Student: The target is a thioredoxin from Haloplanus: MTVRLLDFYADWCGPCDAQEPILEELLADYEGVELTKIDVDQDQDTANEYQVQSLPTVVVENDDGIVDRFVGVTQRPDIEDALQRAGV
The starting antibody Fv is: VH: QVQLVESGGGVVQPGRSLRLSCAASGFTFYLVAMHWVRQAPGKGLEWVALISSYGDRKYYSDSVKGRFTISRDNSKNTLYLQLKSLRPDDTAVYYCVGLQLLESVGLQTHWGQGTLVTVSS VL: DIQMTQSPSSLSASIGDRVTITCRASRHININLNWYQHKPGRAPKLLIYEASSLEAGVPSRFSGSGSGTDFTFTISSLQPEDFATYYCQQDFSNPWAFGGGTKVDIK

The predicted pose of the binder on its target:
């Protein structure tokens, strides 16, 4: 079971500057979780595929699909709960 | 408790340089995006610059772009602002400001007490 | 860049009065708006973050509301220690932008 954490951001997004380090620190504690950063200004197709309309957006997914979606700055415990439900 | 302590301000002539420092303690510095904000005498607050937590992204206001350089040393818990080609209108109190997502609380700013830069001929 | 229009620029009020300050963003900023109290010789003090959330240790007479472009800050019952200049600030987009400030004088 591959677990992925998708971080949708843009350079103009102020709150994204606070979200990024939370994700990086979290992933240092988890093996088998892959972080993918998606700059919505450079990859609009992926942002559209995941229906991202607001930033930051964090998506947790596994081989069965999207497990959870978080819109806005999201606390580490909420992301960890989604990772556990995804199979971490 | 969070502390941010600025230093390096002083009185300088136009065209000269200064380096401001901000010593951080009471939080995990390398997880926090850092900003400089200034206030000229009798004026409001003006954003100056931002550096991301890893230091790989830096942004500047148009008024300082090309003259000021923001940097950080995460091993020393220190934020820097190099001020070059100073002008009288750079005279201000300079604050370092951290933007931190606090668990169970939310997205908050932390401010230092400021350091005064005076640029006069 | 986003511009923040804050009003009024100054006001005078009596102890116990309700004080209201408004801030308008030139573009949609969701709830990414902070309110600060600034007294001479001190650093700005964060009072309200995310438009309406009260910072720890801030008295409940302070409140904020709004989303999108129109935001309101209220002191429900003005106290002597509330004389200061108040600023709104957006952190939705880089660069940050501050309102012009509102000086509150107490009589």
């Amino acid at each position: 079971m591959t677990v992925r954490l998708l971080d949708f951001y843009a350079d103009w997004c102020g709150p994204c500057d606070a979200q990024e380090p939370i994700l990086e620190e979290l992933l240092a504690d988890y093996e088998g979780v892959e972080l993918t950063k998606i700059d919505v200004d450079q990859d609009q197709d992926t942002a559209n595929e995941y229906q991202v309309q607001s930033l930051p957006t964090v998506v947790v997914e596994n081989d069965d699909g999207i497990v959870d979606r978080f819109v806005g700055v999201t606390q580490r415990p909420d992301i960890e709960d989604a990772l556990q439900r995804a199979g971490v | 408790q969070v502390q941010l302590v600025e230093s390096g301000g002083g009185v300088v002539q136009p065209g000269r340089s200064l380096r401001l420092s901000c010593a951080a303690s009471g939080f995990t510095f390398y997880l926090v995006a850092m900003h400089w904000v200034r206030q000229a005498p009798g004026k409001g607050l003006e954003w100056v610059a931002l550096i991301s937590s890893y230091g790989d992204r830096k942004y500047y206001s148009d008024s300082v772009k090309g003259r000021f350089t923001i940097s950080r040393d995460n091993s020393k818990n220190t934020l820097y602002l190099q001020l070059k080609s100073l002008r009288p209108d750079d005279t201000a109190v300079y604050y370092c400001v951290g933007l931190q997502l606090l668990e169970s609380v939310g997205l908050q700013t932390h401010w230092g007490q400021g350091t005064l830069v005076t640029v006069s001929s | 860049d986003i511009q923040m229009t804050q009003s009024p620029s100054s006001l005078s009020a009596s102890i116990g009065d309700r004080v209201t300050i408004t801030c308008r963003a030139s573009r949609h900023i969701n709830i990414n708006l902070n309110w600060y109290q600034h007294k001479p010789g001190r650093a700005p003090k964060l009072l309200i973050y995310e438009a309406s959330s009260l910072e720890a240790g801030v008295p409940s007479r302070f409140s904020g509301s709004g989303s999108g472009t129109d935001f309101t800050f209220t002191i429900s019952s003005l106290q002597p220690e509330d004389f200061a200049t108040y600023y709104c600030q957006q952190d939705f987009s880089n660069p940050w932008a501050f309102g012009g400030g509102t000086k509150v004088d107490i009589k």
Where do they meet?

Tutor: The site spans the target's Asp11 to Glu25, with Ser54, Leu55, Val73 to Gln75 and Pro77 alongside. It mixes acidic side chains with nonpolar ones such as Trp12, Pro15 and Pro21. Antibody residues are numbered sequentially along each chain. Every structure and outcome here is a computed prediction, and none comes from an assay.

Student: What does heavy-chain p.Glu103Asp do?

Tutor: It ranks worse than the parent sequence, meaning the best design so far. Glu103, in CDR-H3, grazes the target's Gln75 and Pro77. Aspartate keeps the charge with less reach, but the variant has no reliable pose, so the cause is uncertain.

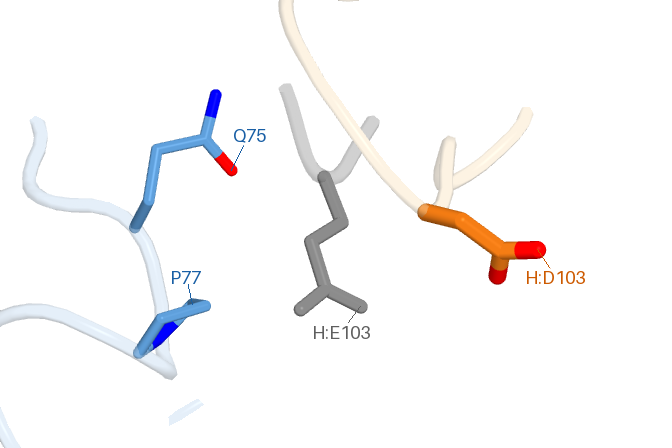
Heavy-chain p.Glu103Asp overlaid on the parent pose near Gln75 and Pro77, with the old side chain gray, the new orange and target residues blue. Throughout, dashed lines are the polar contacts of just the one model drawn; the text counts only contacts that most of the models share.

Student: And heavy-chain p.Leu99Met + light-chain p.Asn94Val?

Tutor: That pair is inferior by the score and cannot be placed confidently. Leu99 only brushes the target's Gly14, whereas Asn94, in CDR-L3, hydrogen-bonds to Asp17 and the backbones of Asp11 and Trp12. Valine lacks a polar side chain, a plausible cost, though the changes aren't separated.

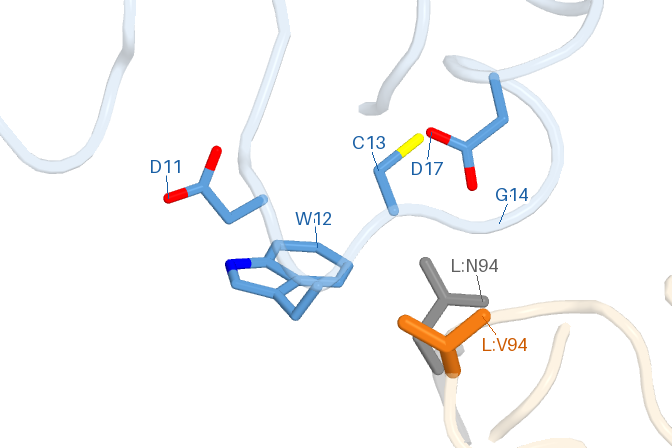
Light-chain p.Asn94Val overlaid on the parent pose, with target Asp11 to Gly14 and Asp17.

Student: What about heavy-chain p.Val105Leu?

Tutor: It ranks worse. Val105 has no consistent contact with the target, and the leucine variant's pose is uncertain, so contacts don't explain this.

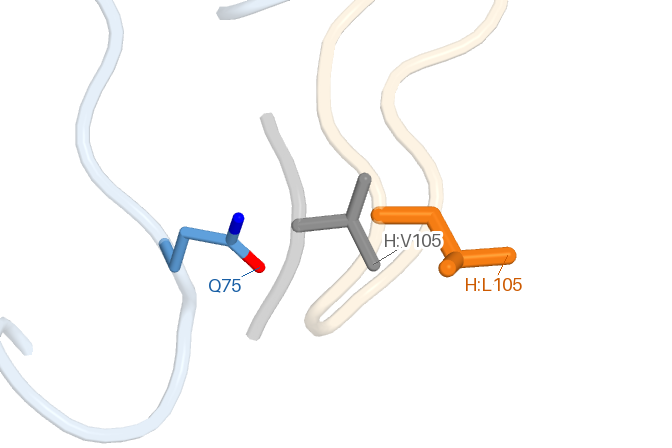
Heavy-chain p.Val105Leu near target Gln75.

Student: Next door, heavy-chain p.Gly106Leu?

Tutor: By the score it is inferior, again without a dependable pose. Gly106 makes no lasting target contact, but glycine allows backbone bends that leucine resists, which CDR-H3 may need.

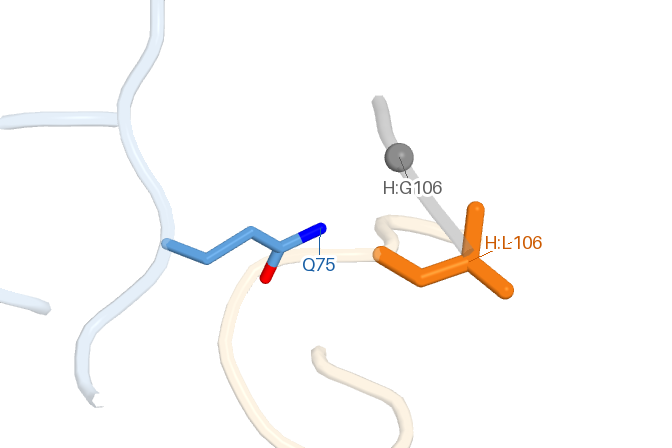
Heavy-chain p.Gly106Leu overlaid on the parent pose near target Gln75.

Student: How does heavy-chain p.Leu31Met + light-chain p.Phe92Val fare?

Tutor: It ranks worse, and its placement is unresolved. Leu31, in CDR-H1, rests against the target's Pro21 and Glu25, while Phe92 forms a backbone hydrogen bond with the target's Gly14. Both replacements remain nonpolar, so shape may matter at either position.

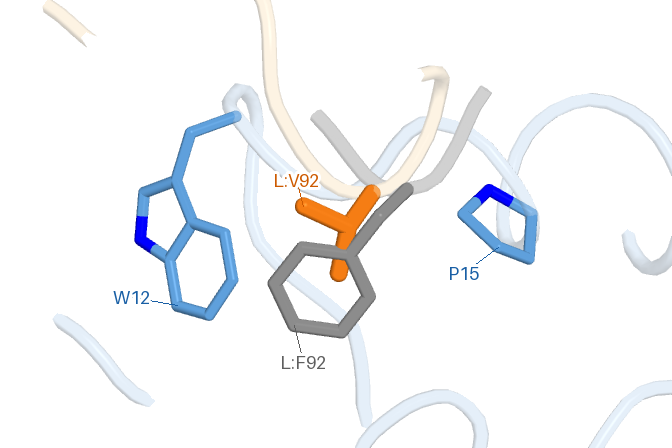
Light-chain p.Phe92Val beside target Trp12 and Pro15.

Student: And heavy-chain p.Leu31Asn + p.Glu103Tyr?

Tutor: This variant is inferior by the score, with no trustworthy pose. It puts a polar group where leucine meets the target's Pro21, and a bulky ring near Gln75 and Pro77. Either could be responsible.

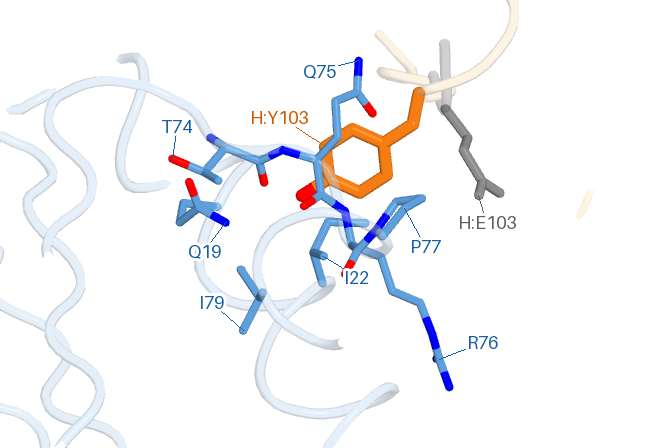
Heavy-chain p.Glu103Tyr overlaid on the parent pose, with target residues including Gln75, Arg76 and Pro77.

Student: What happens with light-chain p.Ser93Phe?

Tutor: It ranks far better and becomes the parent sequence. Ser93 hydrogen-bonds to the backbone of the target's Trp12, whereas phenylalanine lies against that residue. Burying aromatic surface against tryptophan probably outweighs a hydrogen bond that water can also supply.

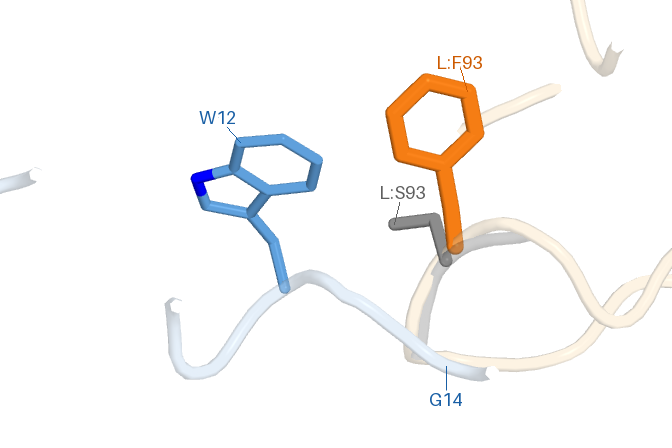
Light-chain p.Ser93Phe beside target Trp12 and Gly14.

Student: Then heavy-chain p.Gly106Gln + light-chain p.Phe93Ile?

Tutor: The pair ranks far worse, and its pose is uncertain. Gly106, now brushing the target's Gln75, gives way to a less flexible backbone, and branched isoleucine replaces the flat ring against Trp12. Both are plausible costs.

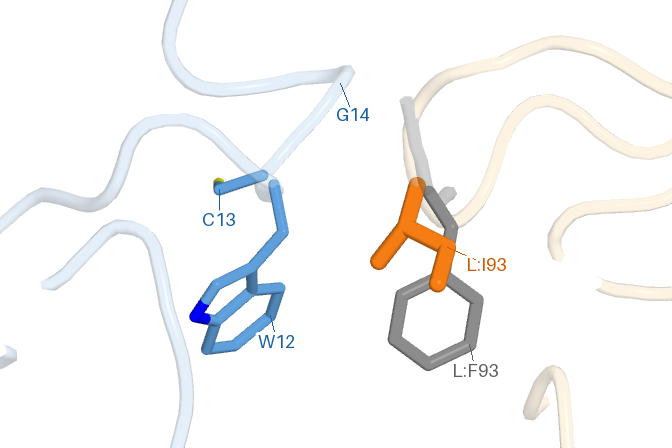
Light-chain p.Phe93Ile overlaid on the parent pose, with target Trp12, Cys13 and Gly14.

Student: What of light-chain p.Asn30Pro + p.Phe92Met?

Tutor: It is far inferior by the score. Proline, in CDR-L1, loses Asn30's faint contact with the target's Ser54, while Met92 keeps phenylalanine's contacts with Gly14 and Pro15. Heavy-chain Tyr54 gains a hydrogen bond to Glu24, but heavy-chain Leu31, Ser53 and Leu102 lose contact with Glu25, Pro21 and Gln75 respectively. That suggests the whole antibody sits differently.

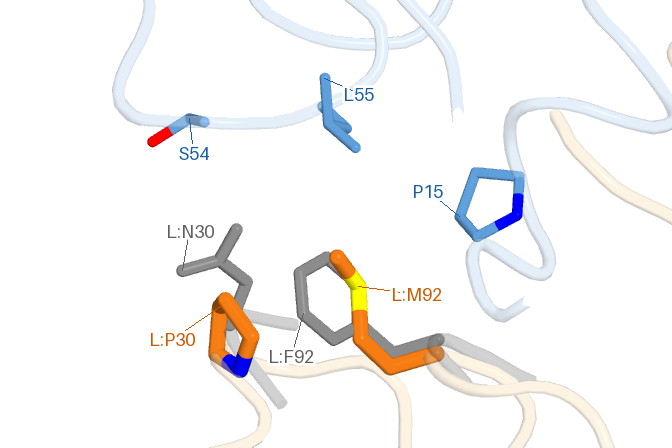
Light-chain p.Asn30Pro + p.Phe92Met, with target Pro15, Ser54 and Leu55.

Student: And heavy-chain p.Leu102Ser?

Tutor: It ranks worse. Both residues make the same backbone hydrogen bond to the target's Gln75, so contacts offer no explanation. Leucine may help support the loop.

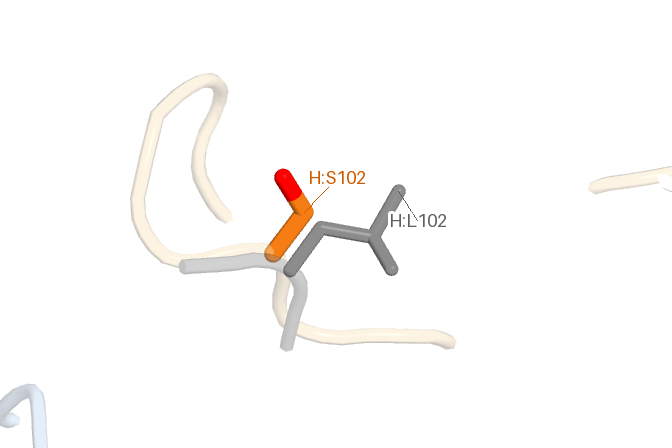
Heavy-chain p.Leu102Ser, with no target residue close enough to draw.

Student: In CDR-H2, what about heavy-chain p.Ser53Ala + p.Tyr54Phe?

Tutor: This variant is superior by the score and is the new parent sequence. Ala53 keeps serine's contact with the target's Pro21, and Phe54 touches Pro21 as well as the Glu24 that tyrosine already reaches. Each change removes a hydroxyl, which probably suits proline's nonpolar ring, though neither can take the credit alone.

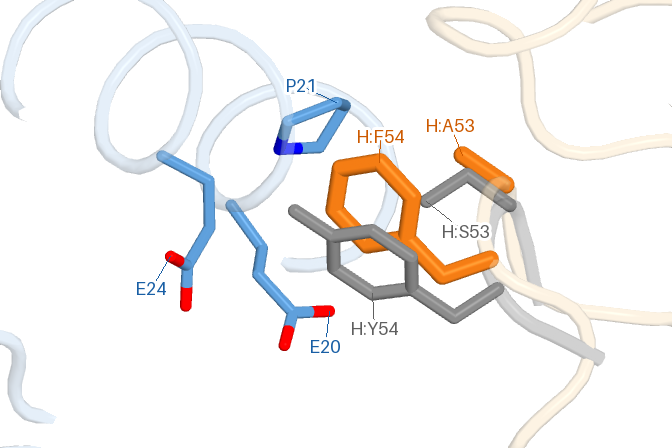
Heavy-chain p.Ser53Ala + p.Tyr54Phe, with target Glu20, Pro21 and Glu24.

Student: How about heavy-chain p.Leu31Lys + p.Val105His?

Tutor: It ranks far worse. Lys31 forms a salt bridge with the target's Glu25 but leaves Pro21, and heavy-chain Ala33 loses contact with Asp17. His105, like valine in this parent, only skims Gln75. An exposed salt bridge may be poor compensation for covering proline, although histidine could also contribute.

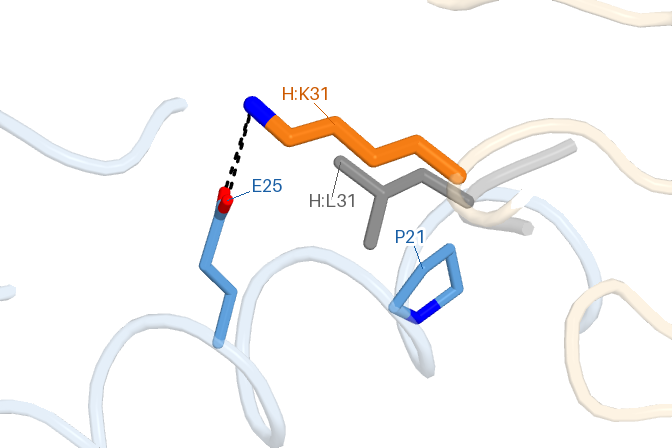
Heavy-chain p.Leu31Lys beside target Pro21 and Glu25.

Student: And heavy-chain p.Arg57Lys + light-chain p.Phe93Trp?

Tutor: It ranks about level, so the parent sequence stays. Arg57's salt bridges to the target's Asp17 and Glu20 give way to lysine's glancing contacts with Tyr9, Asp11 and Glu20. Trp93 still lies against Trp12, while light-chain Phe92 loses Pro15. Both changes may be tolerated, or one may offset the other.

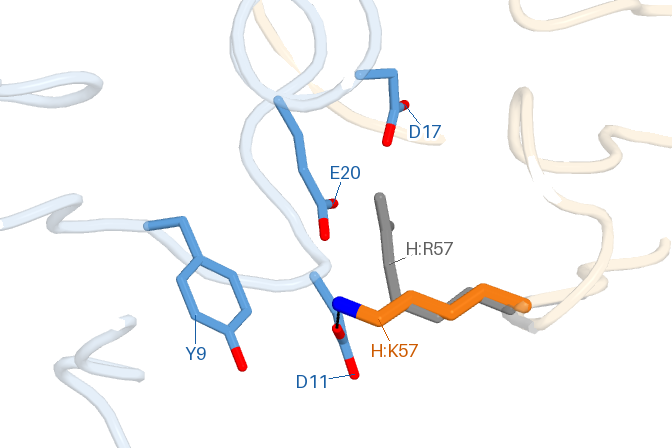
Heavy-chain p.Arg57Lys, with target Tyr9, Asp11, Asp17 and Glu20.

Student: What does heavy-chain p.Leu99Ile + light-chain p.Phe92Leu give?

Tutor: A variant far inferior by the score. Leu99 now sits against the target's Ala18, and isoleucine loses that contact. Leu92 retains Gly14 and Pro15, yet heavy-chain Ala33, Leu102 and Leu107 lose their contacts with Asp17, Gln75 and Pro15 respectively. Branching nearer the backbone may unsettle CDR-H3, but the light-chain change could matter too.

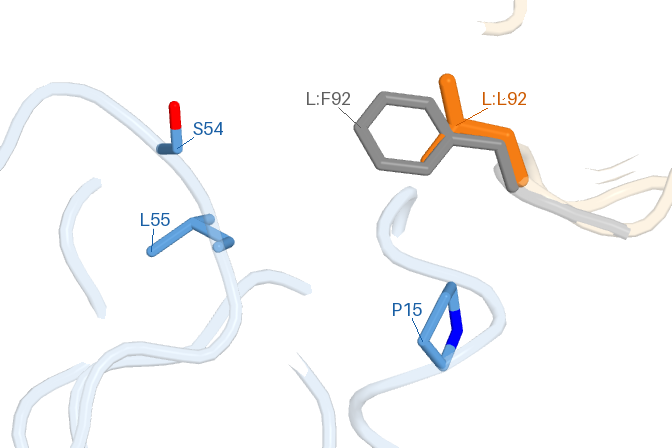
Light-chain p.Phe92Leu, with target Pro15, Ser54 and Leu55.

Student: And heavy-chain p.Leu31Asn alone?

Tutor: It ranks worse. Asparagine still touches the target's Pro21, and trades leucine's packing against Glu25 for a hydrogen bond. Because this change stands alone, it suggests that leucine's nonpolar bulk suits this spot better than an added polar bond.

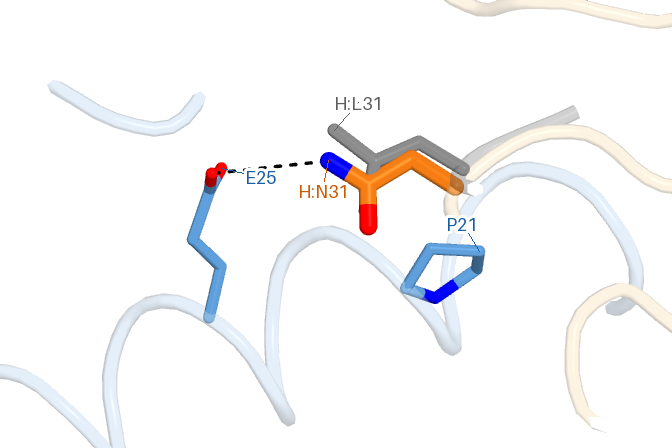
Heavy-chain p.Leu31Asn beside target Pro21 and Glu25.

Student: What about heavy-chain p.Ser104Gly + light-chain p.Asp91Leu?

Tutor: The pair ranks better and is carried forward as the parent sequence. Before and after, position 104 merely grazes the target's Gln75, and position 91 its Gly14 and Pro15. Light-chain Phe92, however, gains contact with Trp12. Removing a negative charge near an acidic target may help, as may a more pliable CDR-H3, but the effects aren't separated.

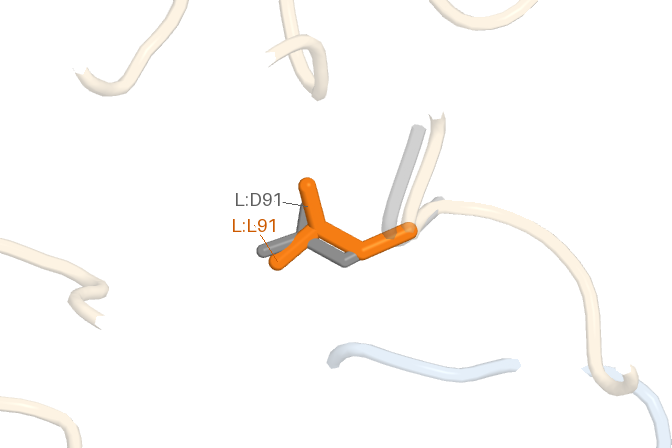
Light-chain p.Asp91Leu, with no target residue close enough to draw.

Student: And heavy-chain p.Leu101Gln + p.Val105Ile?

Tutor: By the score it is far inferior. Leu101 lies against the target's Val73 and Gln75, while glutamine meets Ile22 and Val73. Ile105 brushes Gln75 as valine does, and heavy-chain Gly104 gains a backbone hydrogen bond to it. An amide among nonpolar side chains is a likely cost, though enlarging position 105 may also hurt.

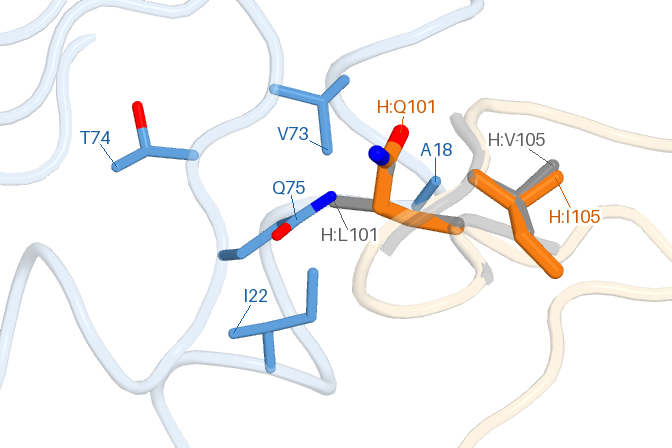
Heavy-chain p.Leu101Gln + p.Val105Ile, with target Ala18, Ile22 and Val73 to Gln75.

Student: How does heavy-chain p.Leu31His + light-chain p.Phe92Leu do?

Tutor: It ranks far worse. His31 keeps the target's Glu25 but loses Pro21, and Leu92 keeps Gly14 and Pro15 but loses Trp12. Each gives up contact with a ring, so both may contribute.

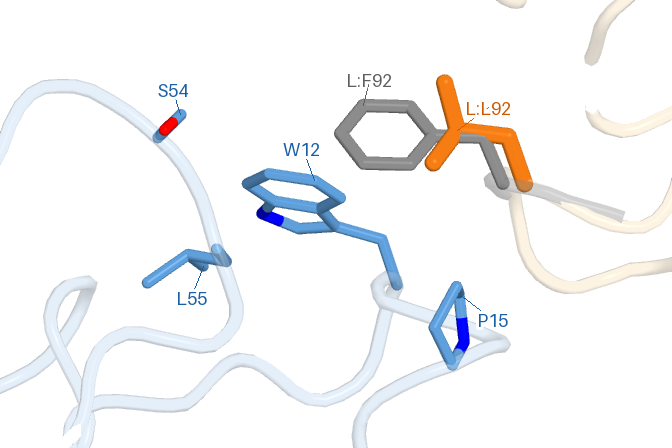
Light-chain p.Phe92Leu, with target Trp12, Pro15, Ser54 and Leu55.

Student: Which design is best overall?

Tutor: The one with heavy-chain p.Ser53Ala + p.Tyr54Phe + p.Ser104Gly and light-chain p.Asp91Leu + p.Ser93Phe. It ranks far better than the start, and its predicted interface is confident.
Its sequence is: VH: QVQLVESGGGVVQPGRSLRLSCAASGFTFYLVAMHWVRQAPGKGLEWVALISAFGDRKYYSDSVKGRFTISRDNSKNTLYLQLKSLRPDDTAVYYCVGLQLLEGVGLQTHWGQGTLVTVSS VL: DIQMTQSPSSLSASIGDRVTITCRASRHININLNWYQHKPGRAPKLLIYEASSLEAGVPSRFSGSGSGTDFTFTISSLQPEDFATYYCQQLFFNPWAFGGGTKVDIK

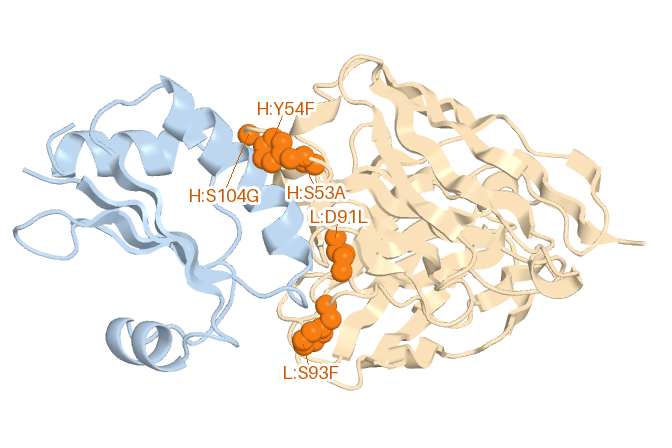
The final complex, with the target pale blue, the antibody pale orange and side chains that differ from the start as orange spheres.

Student: So what does this target want from a binder?

Tutor: The predictions favor nonpolar cover for its exposed rings. The clearest case is an aromatic residue at light-chain 93 against Trp12, with light-chain Phe92 beside it reaching Trp12 and Pro15. Around Pro21 they favor heavy-chain Leu31 and the Ala53 and Phe54 pair. Heavy-chain Leu99, Leu101 and Leu107 meet Ala18, Val73 and Pro15 respectively.

The favored design also keeps polar anchors: light-chain Asn94 bonds to Asp11, Trp12 and Asp17, heavy-chain Tyr59 to Asp11, and heavy-chain Arg57 to Asp17 and Glu20, though lysine there ties when paired with light-chain Trp93. Heavy-chain Gly104 and light-chain Leu91 are supported only as a pair.

The predictions argue against enlarging heavy-chain 105 or 106, or shortening heavy-chain 102 or 103. With less certainty, since the changes come in pairs, they disfavor aliphatic replacements for light-chain Phe92 and a polar residue at heavy-chain 101. They also disfavor giving up heavy-chain Leu31 for a hydrogen bond or salt bridge to Glu25.